Reading a Binder Interface One Substitution at a Time

A proline is the landmark of this site: it sits in an exposed loop of the target, and several aromatic side chains of the binder gather on it. The target is an antibiotic biosynthesis monooxygenase family protein from Hyphomicrobium, and the binder is a minibinder of 77 residues. Nothing here has been measured in a lab: the structures are computed, and each effect is called from how a structure prediction model rates the interface.

Target sequence: MSNDPIVVTLRLTPTDANAFQAFLAEILPDTRKAKGCRFCKTYVGRDNAGDFLLLQEWDSPADQQAYMAWRESTGVLQKFLGHLAKPADVSIWTLDPA

Starting binder sequence: MSEKEKEKERLKKELEEAAAEAQRLRRENGKIDKAAVKRAYSAFLKYFYFVKANPELKVDVFFGRDIKTGEVYRIAV

Co-folded model of the target and the binder:
Amino acid sequence: MSNDPIVVTLRLTPTDANAFQAFLAEILPDTRKAKGCRFCKTYVGRDNAGDFLLLQEWDSPADQQAYMAWRESTGVLQKFLGHLAKPADVSIWTLDPA
Amino acid sequence: MSEKEKEKERLKKELEEAAAEAQRLRRENGKIDKAAVKRAYSAFLKYFYFVKANPELKVDVFFGRDIKTGEVYRIAV
């Protein structure tokens, strides 16, 4: 596995967009403080306010994996799951040296 | 452990095994195995909707699906 930076995208469909936005505002500051997190940004669909895109960049896959382990230990992921109407779509991208 | 907790753990294990198998086949074959990713996604849907229907159950891991490849793996926000 490369130690190159990765970008993670999450496409999320909440049952209540306003409640979900408030939840993200509550938890994402800790994401941004995690070792190796370069940024975490949220976007809403231009044509569908119930459609969310989270965009994160990490220094390395190992840093992102350590962050995942931390979130798993806190109980936050159970609350996050409770907000979703359907399964999350995700994509992981690596740096293209071009 | 309650019967619902046992079922959650069974579904989680089936998902984890199916997801790992699909990833192993991709590494070995150098390409996505469509049947394996479909099996993993089927297991993912069963797990997801079971835990949604039973909100009292403890959930400490979260999964997502890569729409481009069909692969399922653990994620966090």

The proline is P87 of the target. In the starting model, F44, F48 and Y49 from the binder's helix 2 pack on it, while K52, one turn further along, hydrogen-bonds through its side chain to the backbone of the target's L81, G82 and L84. At the other end of the site, the binder's R74 forms a salt bridge with the target's E72. Between them, the binder's R65 pairs backbone to backbone with the target's A88 and V90.

Each trial makes one or more substitutions in the template, meaning the best design so far. The starting design is the first template. Try to answer each question before reading the result.

1. Would swapping the template for the R65Y variant improve the binder against the target? R65 lies in the binder's strand 1.
Result: No, a predicted setback, and the template stays. R65 pairs through its backbone with the target's A88 and V90. With Y65 the model cannot settle on a reliable placement, so there are no new contacts to compare. One inference is that the lost positive charge matters, since the target's acidic D89 lies between those two residues.

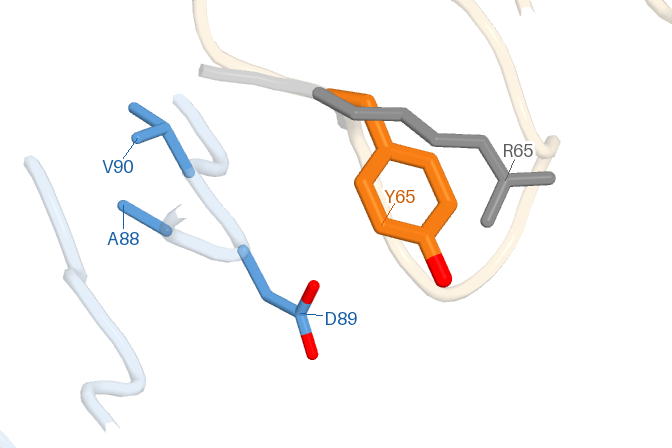
Close-up of R65Y, with the old side chain in gray, the new one in orange and the target's A88, D89 and V90 in blue. Dashes in these pictures mark polar contacts in a single prediction; a bond that most other predictions lack is treated as absent in the text.

2. Claim: the F48L variant and the template bind the target about equally. True or false? F48 is in the binder's helix 2.
Result: False; the variant is predicted to bind far worse, and the template stays. F48 packs on the target's L81, K86 and P87. L48 leaves the model without a trustworthy pose. Leucine is nonpolar too, but it is smaller and has no aromatic ring, which probably suits this proline-bearing surface less well.

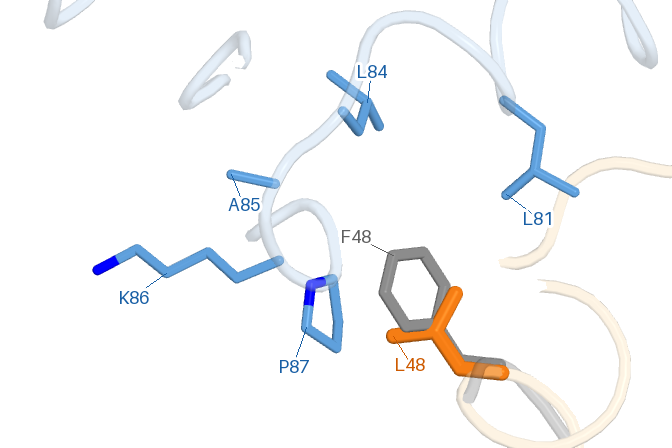
Close-up of F48L, laid onto the earlier design's pose, with the target's L81, L84, A85, K86 and P87.

3. How does K38E alter the way the binder recognises the target? K38 is in helix 2, and the substitution reverses its charge.
Result: Recognition is predicted to improve by a large margin, and K38E joins the template. Neither K38 nor E38 makes a steady contact with the target. Elsewhere, the binder's I67 gains packing on S91, while A76 loses its packing on Y67. These small changes do not explain so large an effect.

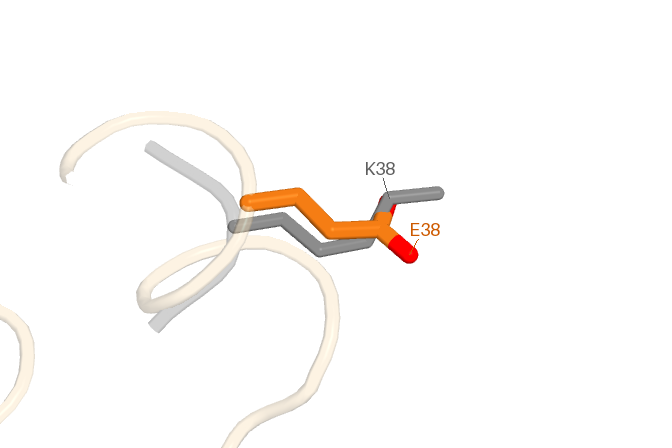
Close-up of K38E, where no target residue is close enough to be drawn.

4. Were the binder to carry F48Y, how would it fare against the target relative to the template?
Result: Likely far worse than the template, which stays. In the current template, F48 packs on the target's L84, A85, K86 and P87; Y48 packs only on L81 and P87. Binder residues L45 and Y49 also lose P87, and K52 loses its hydrogen bond to the backbone of G82, though V59 gains packing on L77. Tyrosine keeps the ring but adds a polar hydroxyl, which may be unwelcome here.

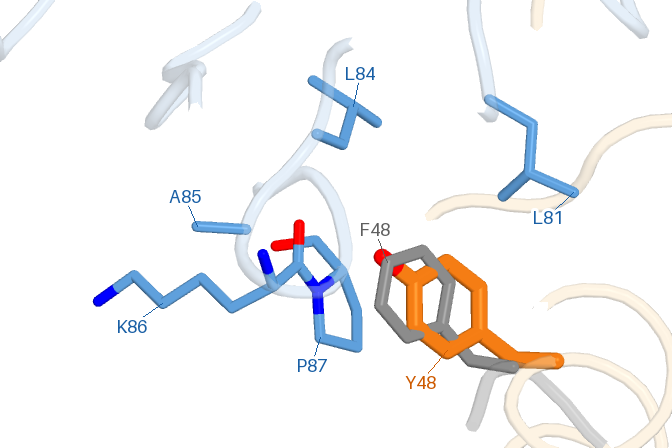
Close-up of F48Y, with the target's L81, L84, A85, K86 and P87.

5. Would swapping the template for the Y73I variant improve the binder against the target? Y73 is in the binder's strand 2.
Result: No, it is predicted to be a lateral change, so the template keeps Y73. The tyrosine packs on the target's V90 and I92, and I73 keeps only V90. Y49 also loses P87, and I75 loses L10. Isoleucine is nonpolar as well, which may be enough beside V90.

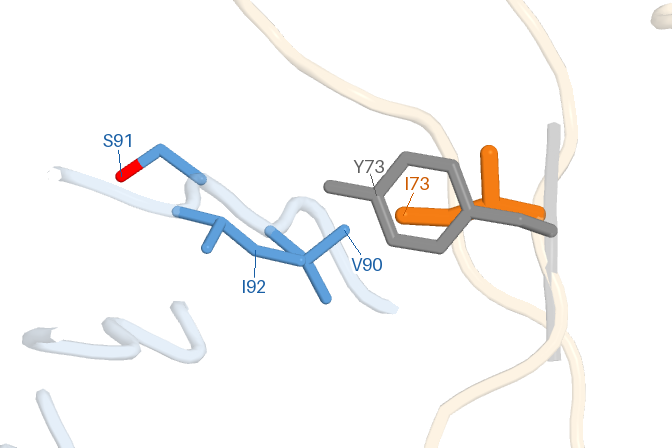
Close-up of Y73I, with the target's V90, S91 and I92.

6. Claim: the V77L variant and the template bind the target about equally. True or false? V77 lies in a loop near the end of the binder.
Result: False; the variant is predicted to bind far worse, and the template stays. L77 keeps every contact of V77: packing on the target's I27, L54 and F80, and backbone hydrogen bonds to Q56 and Y67. It even adds a backbone bond to T31. Y73, however, loses V90 and I92. The local contacts do not account for the drop, though the larger leucine may crowd its surroundings.

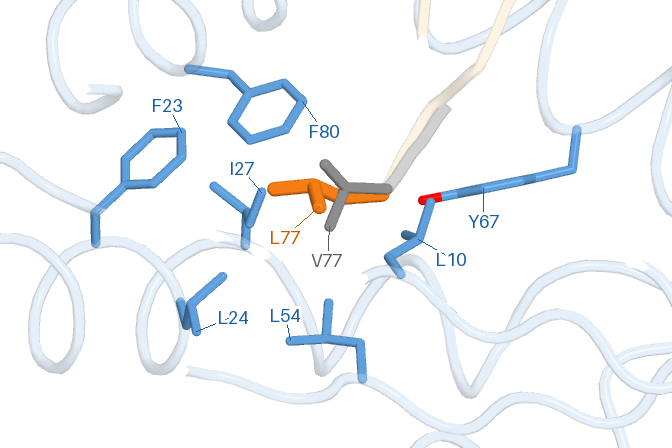
Close-up of V77L, with the target's L10, F23, L24, I27, L54, Y67 and F80.

7. How does R65Y + D66A alter the way the binder recognises the target? Both residues sit in strand 1.
Result: Recognition is predicted to worsen greatly, and the template stays. Y65 keeps the backbone pairing with the target's A88 but loses V90. D66 only grazes V90, S91 and I92, and A66 only grazes D89 and V90. Further off, A76 gains Y67, but Y49 loses P87, K52 loses its packing on L81, and V59 loses its backbone bond to Q78. R65Y also does worse alone, in the first template, so it may contribute here; the share of D66A is unknown.

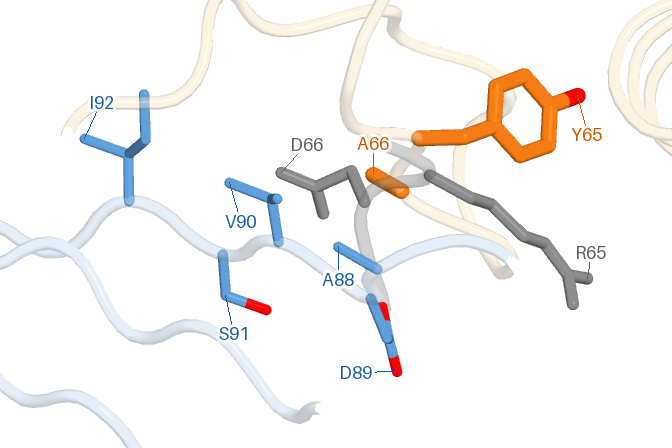
Close-up of R65Y + D66A, with the target's A88, D89, V90, S91 and I92.

8. Were the binder to carry R74V, how would it fare against the target relative to the template? R74 is in strand 2.
Result: Likely far worse than the template, which stays. R74 holds a salt bridge with the target's E72, and V74 makes no steady contact at all. The predicted pose shifts: K58 and V59 now reach E72, and V59 also packs on L77, but V51 and K52 lose L81, and P55 loses its backbone bond to Q78. The likely reason is charge, since valine has none to offer the acidic E72.

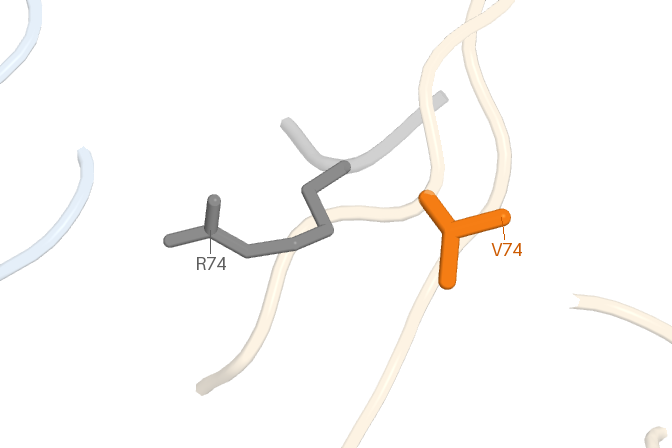
Close-up of R74V, with the old binder laid onto the new pose and no target residue close enough to be drawn.

9. Would swapping the template for the V59Y + I75A variant improve the binder against the target? V59 is in a loop and I75 in strand 2.
Result: No, a large predicted setback, and the template stays. Y59 keeps the backbone hydrogen bond to the target's Q78 but packs on L81 instead of Q78. I75 packs on V8, L10 and V90; A75 keeps only V90, as might be expected of a much smaller side chain. Y73 gains a side-chain bond to the backbone of V90, while V51 and K52 lose L81 and P55 loses its backbone bond to Q78. The two substitutions cannot be judged separately.

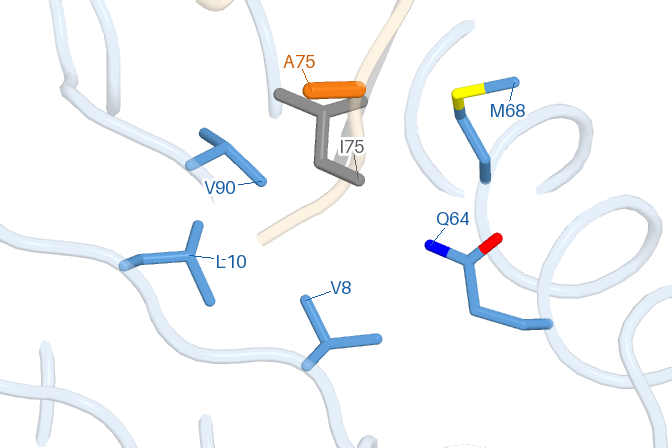
Close-up of I75A, with the target's V8, L10, Q64, M68 and V90.

10. Claim: the V51S + R65E variant and the template bind the target about equally. True or false? V51 is in helix 2, R65 in strand 1.
Result: False; the variant is predicted to bind far worse, and the template stays. V51 packs on the target's L81, and R65 pairs with the backbone of A88 and V90. With both changed, the model offers no dependable pose. E65 would bring a negative charge close to the target's acidic D89, a plausible handicap, but V51S may be just as much to blame.

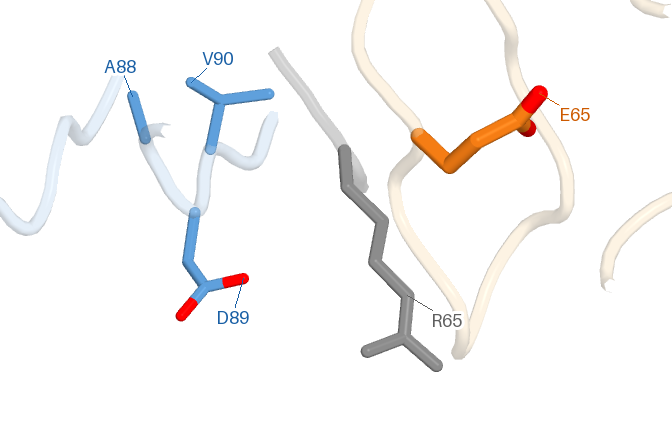
Close-up of R65E, laid onto the earlier design's pose, with the target's A88, D89 and V90.

11. How does V59Q alter the way the binder recognises the target?
Result: Recognition is predicted to worsen greatly, and the template stays. V59 packs on the target's Q78 and hydrogen-bonds to it through its backbone. Q59 leaves the placement uncertain, so its own contacts cannot be read. Glutamine is polar where valine is not, and that difference probably counts here.

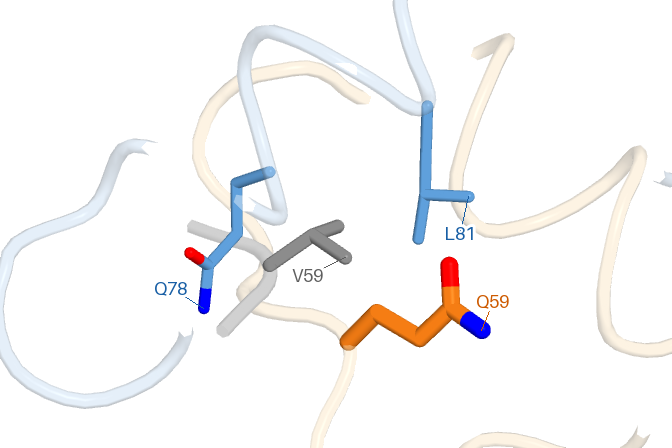
Close-up of V59Q, with the target's Q78 and L81.

12. Were the binder to carry F48W + V51E, how would it fare against the target relative to the template? Both residues are in helix 2.
Result: Likely far worse than the template, which stays. W48 packs on the target's L81, L84, K86 and P87, gaining L81 but losing A85. E51 still packs on L81, now with a charged side chain against a nonpolar one, which may be costly. V59 gains L77 but loses its backbone bond to Q78, F62 loses A88, and I67 loses its backbone pairing with V90. Neither substitution is tested alone.

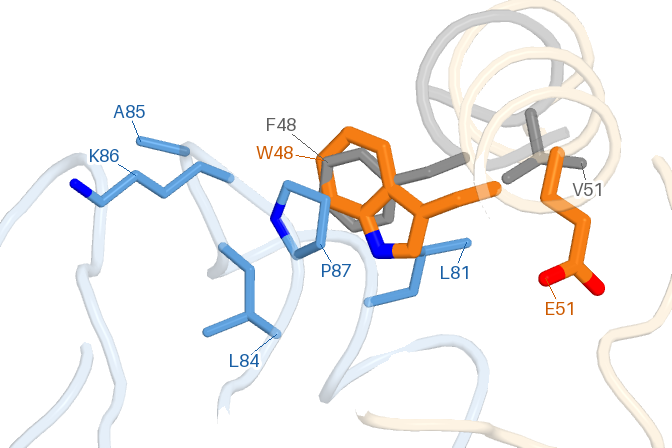
Close-up of F48W + V51E, with the target's L81, L84, A85, K86 and P87.

13. Would swapping the template for the F48Q + V59L variant improve the binder against the target?
Result: No, a large predicted setback, and the template stays. F48 packs on the target's L84, A85, K86 and P87, and V59 packs on and bonds to Q78. The variant has no pose firm enough to read contacts from. Q48 replaces an aromatic ring with a polar chain, a likely weakness, but the part played by V59L stays open.

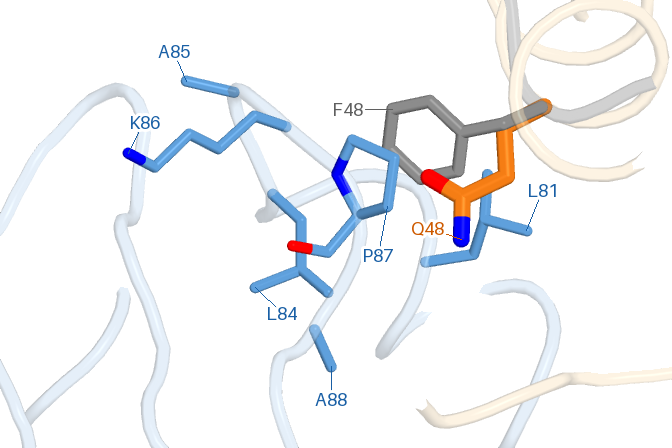
Close-up of F48Q, laid onto the earlier design's pose, with the target's L81, L84, A85, K86, P87 and A88.

14. Claim: the F48Y + Y49R variant and the template bind the target about equally. True or false? These are neighbours in helix 2.
Result: False; the variant is predicted to bind far worse, and the template stays. Y48 packs on the target's L81, K86 and P87, while R49 loses Y49's packing on P87 and finds no steady partner. L45 also loses P87, and K52 loses the backbone of G82. Backbone pairing with V90 passes from I67 to D66. F48Y is just as damaging alone, so this trial says little about Y49R.

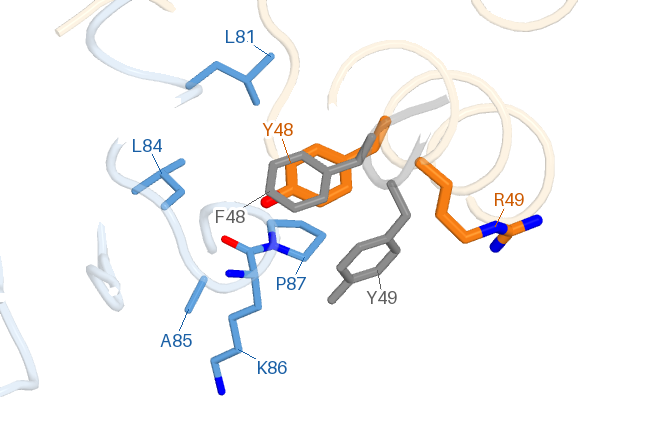
Close-up of F48Y + Y49R, with the target's L81, L84, A85, K86 and P87.

15. How does A76L alter the way the binder recognises the target? A76 is in the loop after strand 2.
Result: Recognition is predicted to worsen greatly, and the template stays. A76 packs on the target's M68, R71 and L77, whereas L76 merely brushes Q64 and M68. V59 gains L81, but Y49 loses P87, and V51 and K52 lose L81. Leucine is much larger than alanine, and there is probably too little room for it.

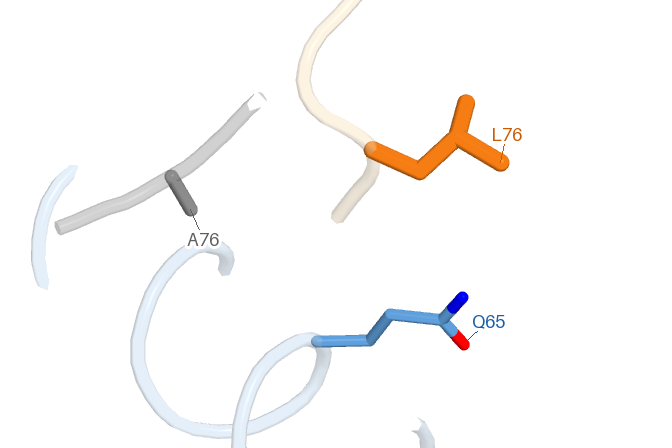
Close-up of A76L, with the old binder laid onto the new pose and the target's Q65 drawn.

16. Were the binder to carry K68N, how would it fare against the target relative to the template? K68 is in the loop between the two strands.
Result: Likely better than the template, so K68N joins K38E in it. K68 packs on the target's W93, and its side chain hydrogen-bonds to the backbone of I92. N68, shorter and uncharged, lies only lightly against S91 and W93. The contacts shrink while the prediction improves, so they do not explain the gain.

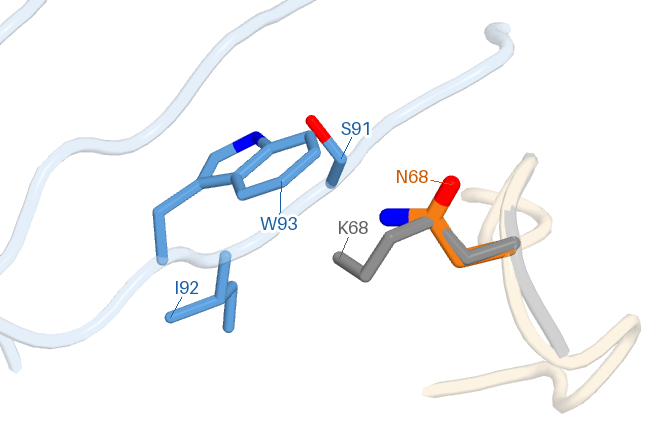
Close-up of K68N, with the target's S91, I92 and W93.

17. Would swapping the template for the F62A + I67T variant improve the binder against the target? F62 is in strand 1 and I67 in the loop after it.
Result: Yes, a predicted improvement, and both substitutions join the template. F62 packs on the target's L77, F80, L81, L84 and A88; the much smaller A62 keeps only L77 and F80. T67 retains packing on D89 and backbone pairing with V90 but gives up S91. Elsewhere V59 gains L81, R74 packs on E72, and I75 trades V8 for F80. Those gains may offset the losses, but the two substitutions are never separated.

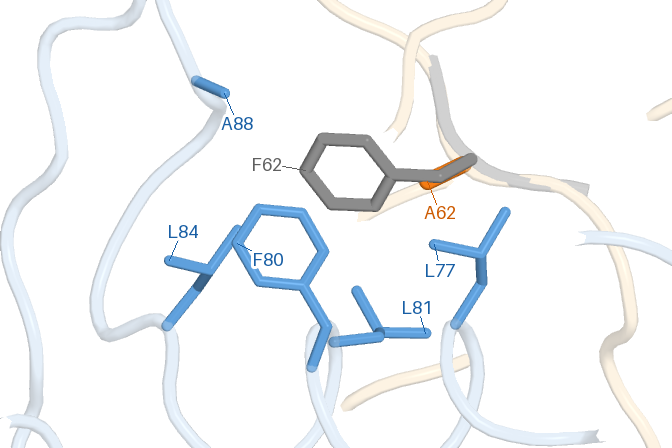
Close-up of F62A, with the target's L77, F80, L81, L84 and A88.

18. Claim: the I75Q variant and the template bind the target about equally. True or false?
Result: False; the variant is predicted to bind far worse, and the template stays. I75 packs on the target's L10, F80 and V90, and Q75 keeps only V90. T67 gains a hydrogen bond to S91, but R74 loses its packing on M68 and E72, and V77 loses its backbone bond to T31. A polar glutamine is probably a poor match for these nonpolar neighbours.

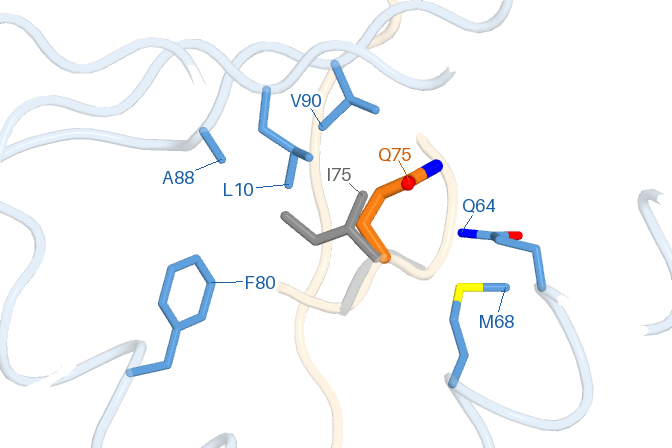
Close-up of I75Q, with the target's L10, Q64, M68, F80, A88 and V90.

19. How does F48R + V59Y alter the way the binder recognises the target?
Result: Recognition is predicted to worsen greatly, and the template stays. F48 packs on the target's L81, L84, A85, K86 and P87, and V59 on Q78 and L81. The variant yields no pose worth reading. R48 would set a positive charge beside the target's K86, a likely penalty, though V59Y may share the blame.

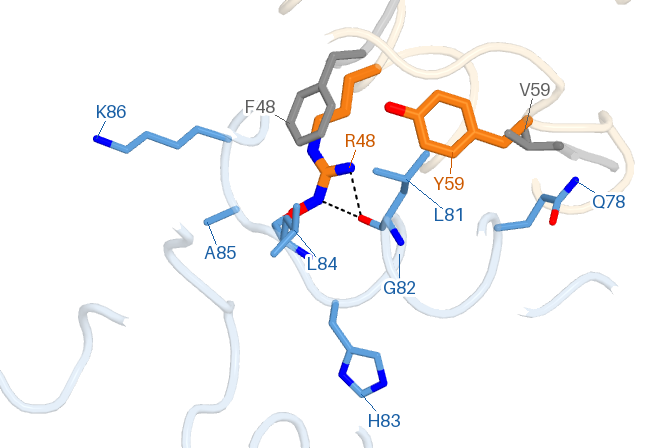
Close-up of F48R + V59Y, with the target's Q78, L81, G82, H83, L84, A85 and K86.

The overall best is therefore the template from trial 17, which carries K38E, F62A, I67T and K68N. It is predicted to be far better than the starting design, with a confidently modelled interface.

Final binder sequence: MSEKEKEKERLKKELEEAAAEAQRLRRENGKIDKAAVERAYSAFLKYFYFVKANPELKVDVAFGRDTNTGEVYRIAV

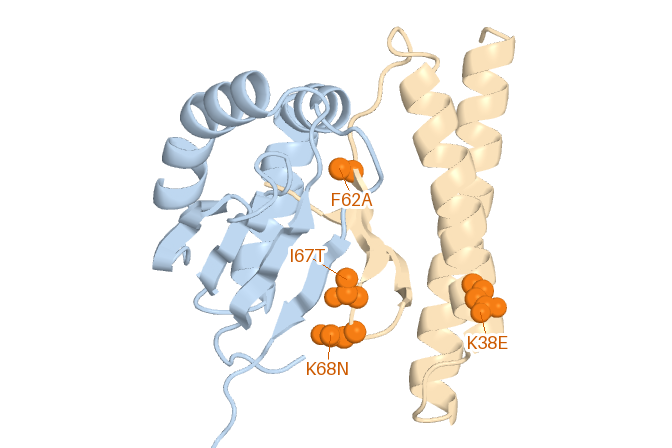
The whole final complex, with the target in pale blue, the binder in pale orange and the side chains that differ from the start as orange spheres.

What does this target want from a binder? The predictions favor a phenylalanine at 48, against the target's L81 to P87 stretch: leucine and tyrosine each fail alone, and tryptophan, glutamine and arginine fail in company. Position 74 favors a positive charge to meet E72. Position 75 favors a sizeable nonpolar side chain among L10, F80 and V90; glutamine fails alone, and alanine fails alongside V59Y.

Small size seems to matter at 76 and 77, where leucine is predicted to do badly in place of alanine or valine. Valine at 59 is the safest choice near Q78 and L81, with glutamine the only replacement tested alone. Arginine at 65 also looks worth keeping, as tyrosine alone is predicted to be worse and glutamate fails in a pair. A nonpolar residue at 51, facing L81, is a weaker lesson, because serine and glutamate are tried there only beside other substitutions.

Other positions are more forgiving. Isoleucine does about as well as tyrosine at 73, and asparagine is favored over lysine at 68. Alanine at 62 and threonine at 67 are favored as a pair. The gain from glutamate at 38, away from the interface, is a reminder that contacts alone do not tell the whole story. What to avoid, on these predictions, is polar or charged side chains in the nonpolar patches, bulk at 76 and 77, and the loss of the charge that faces E72.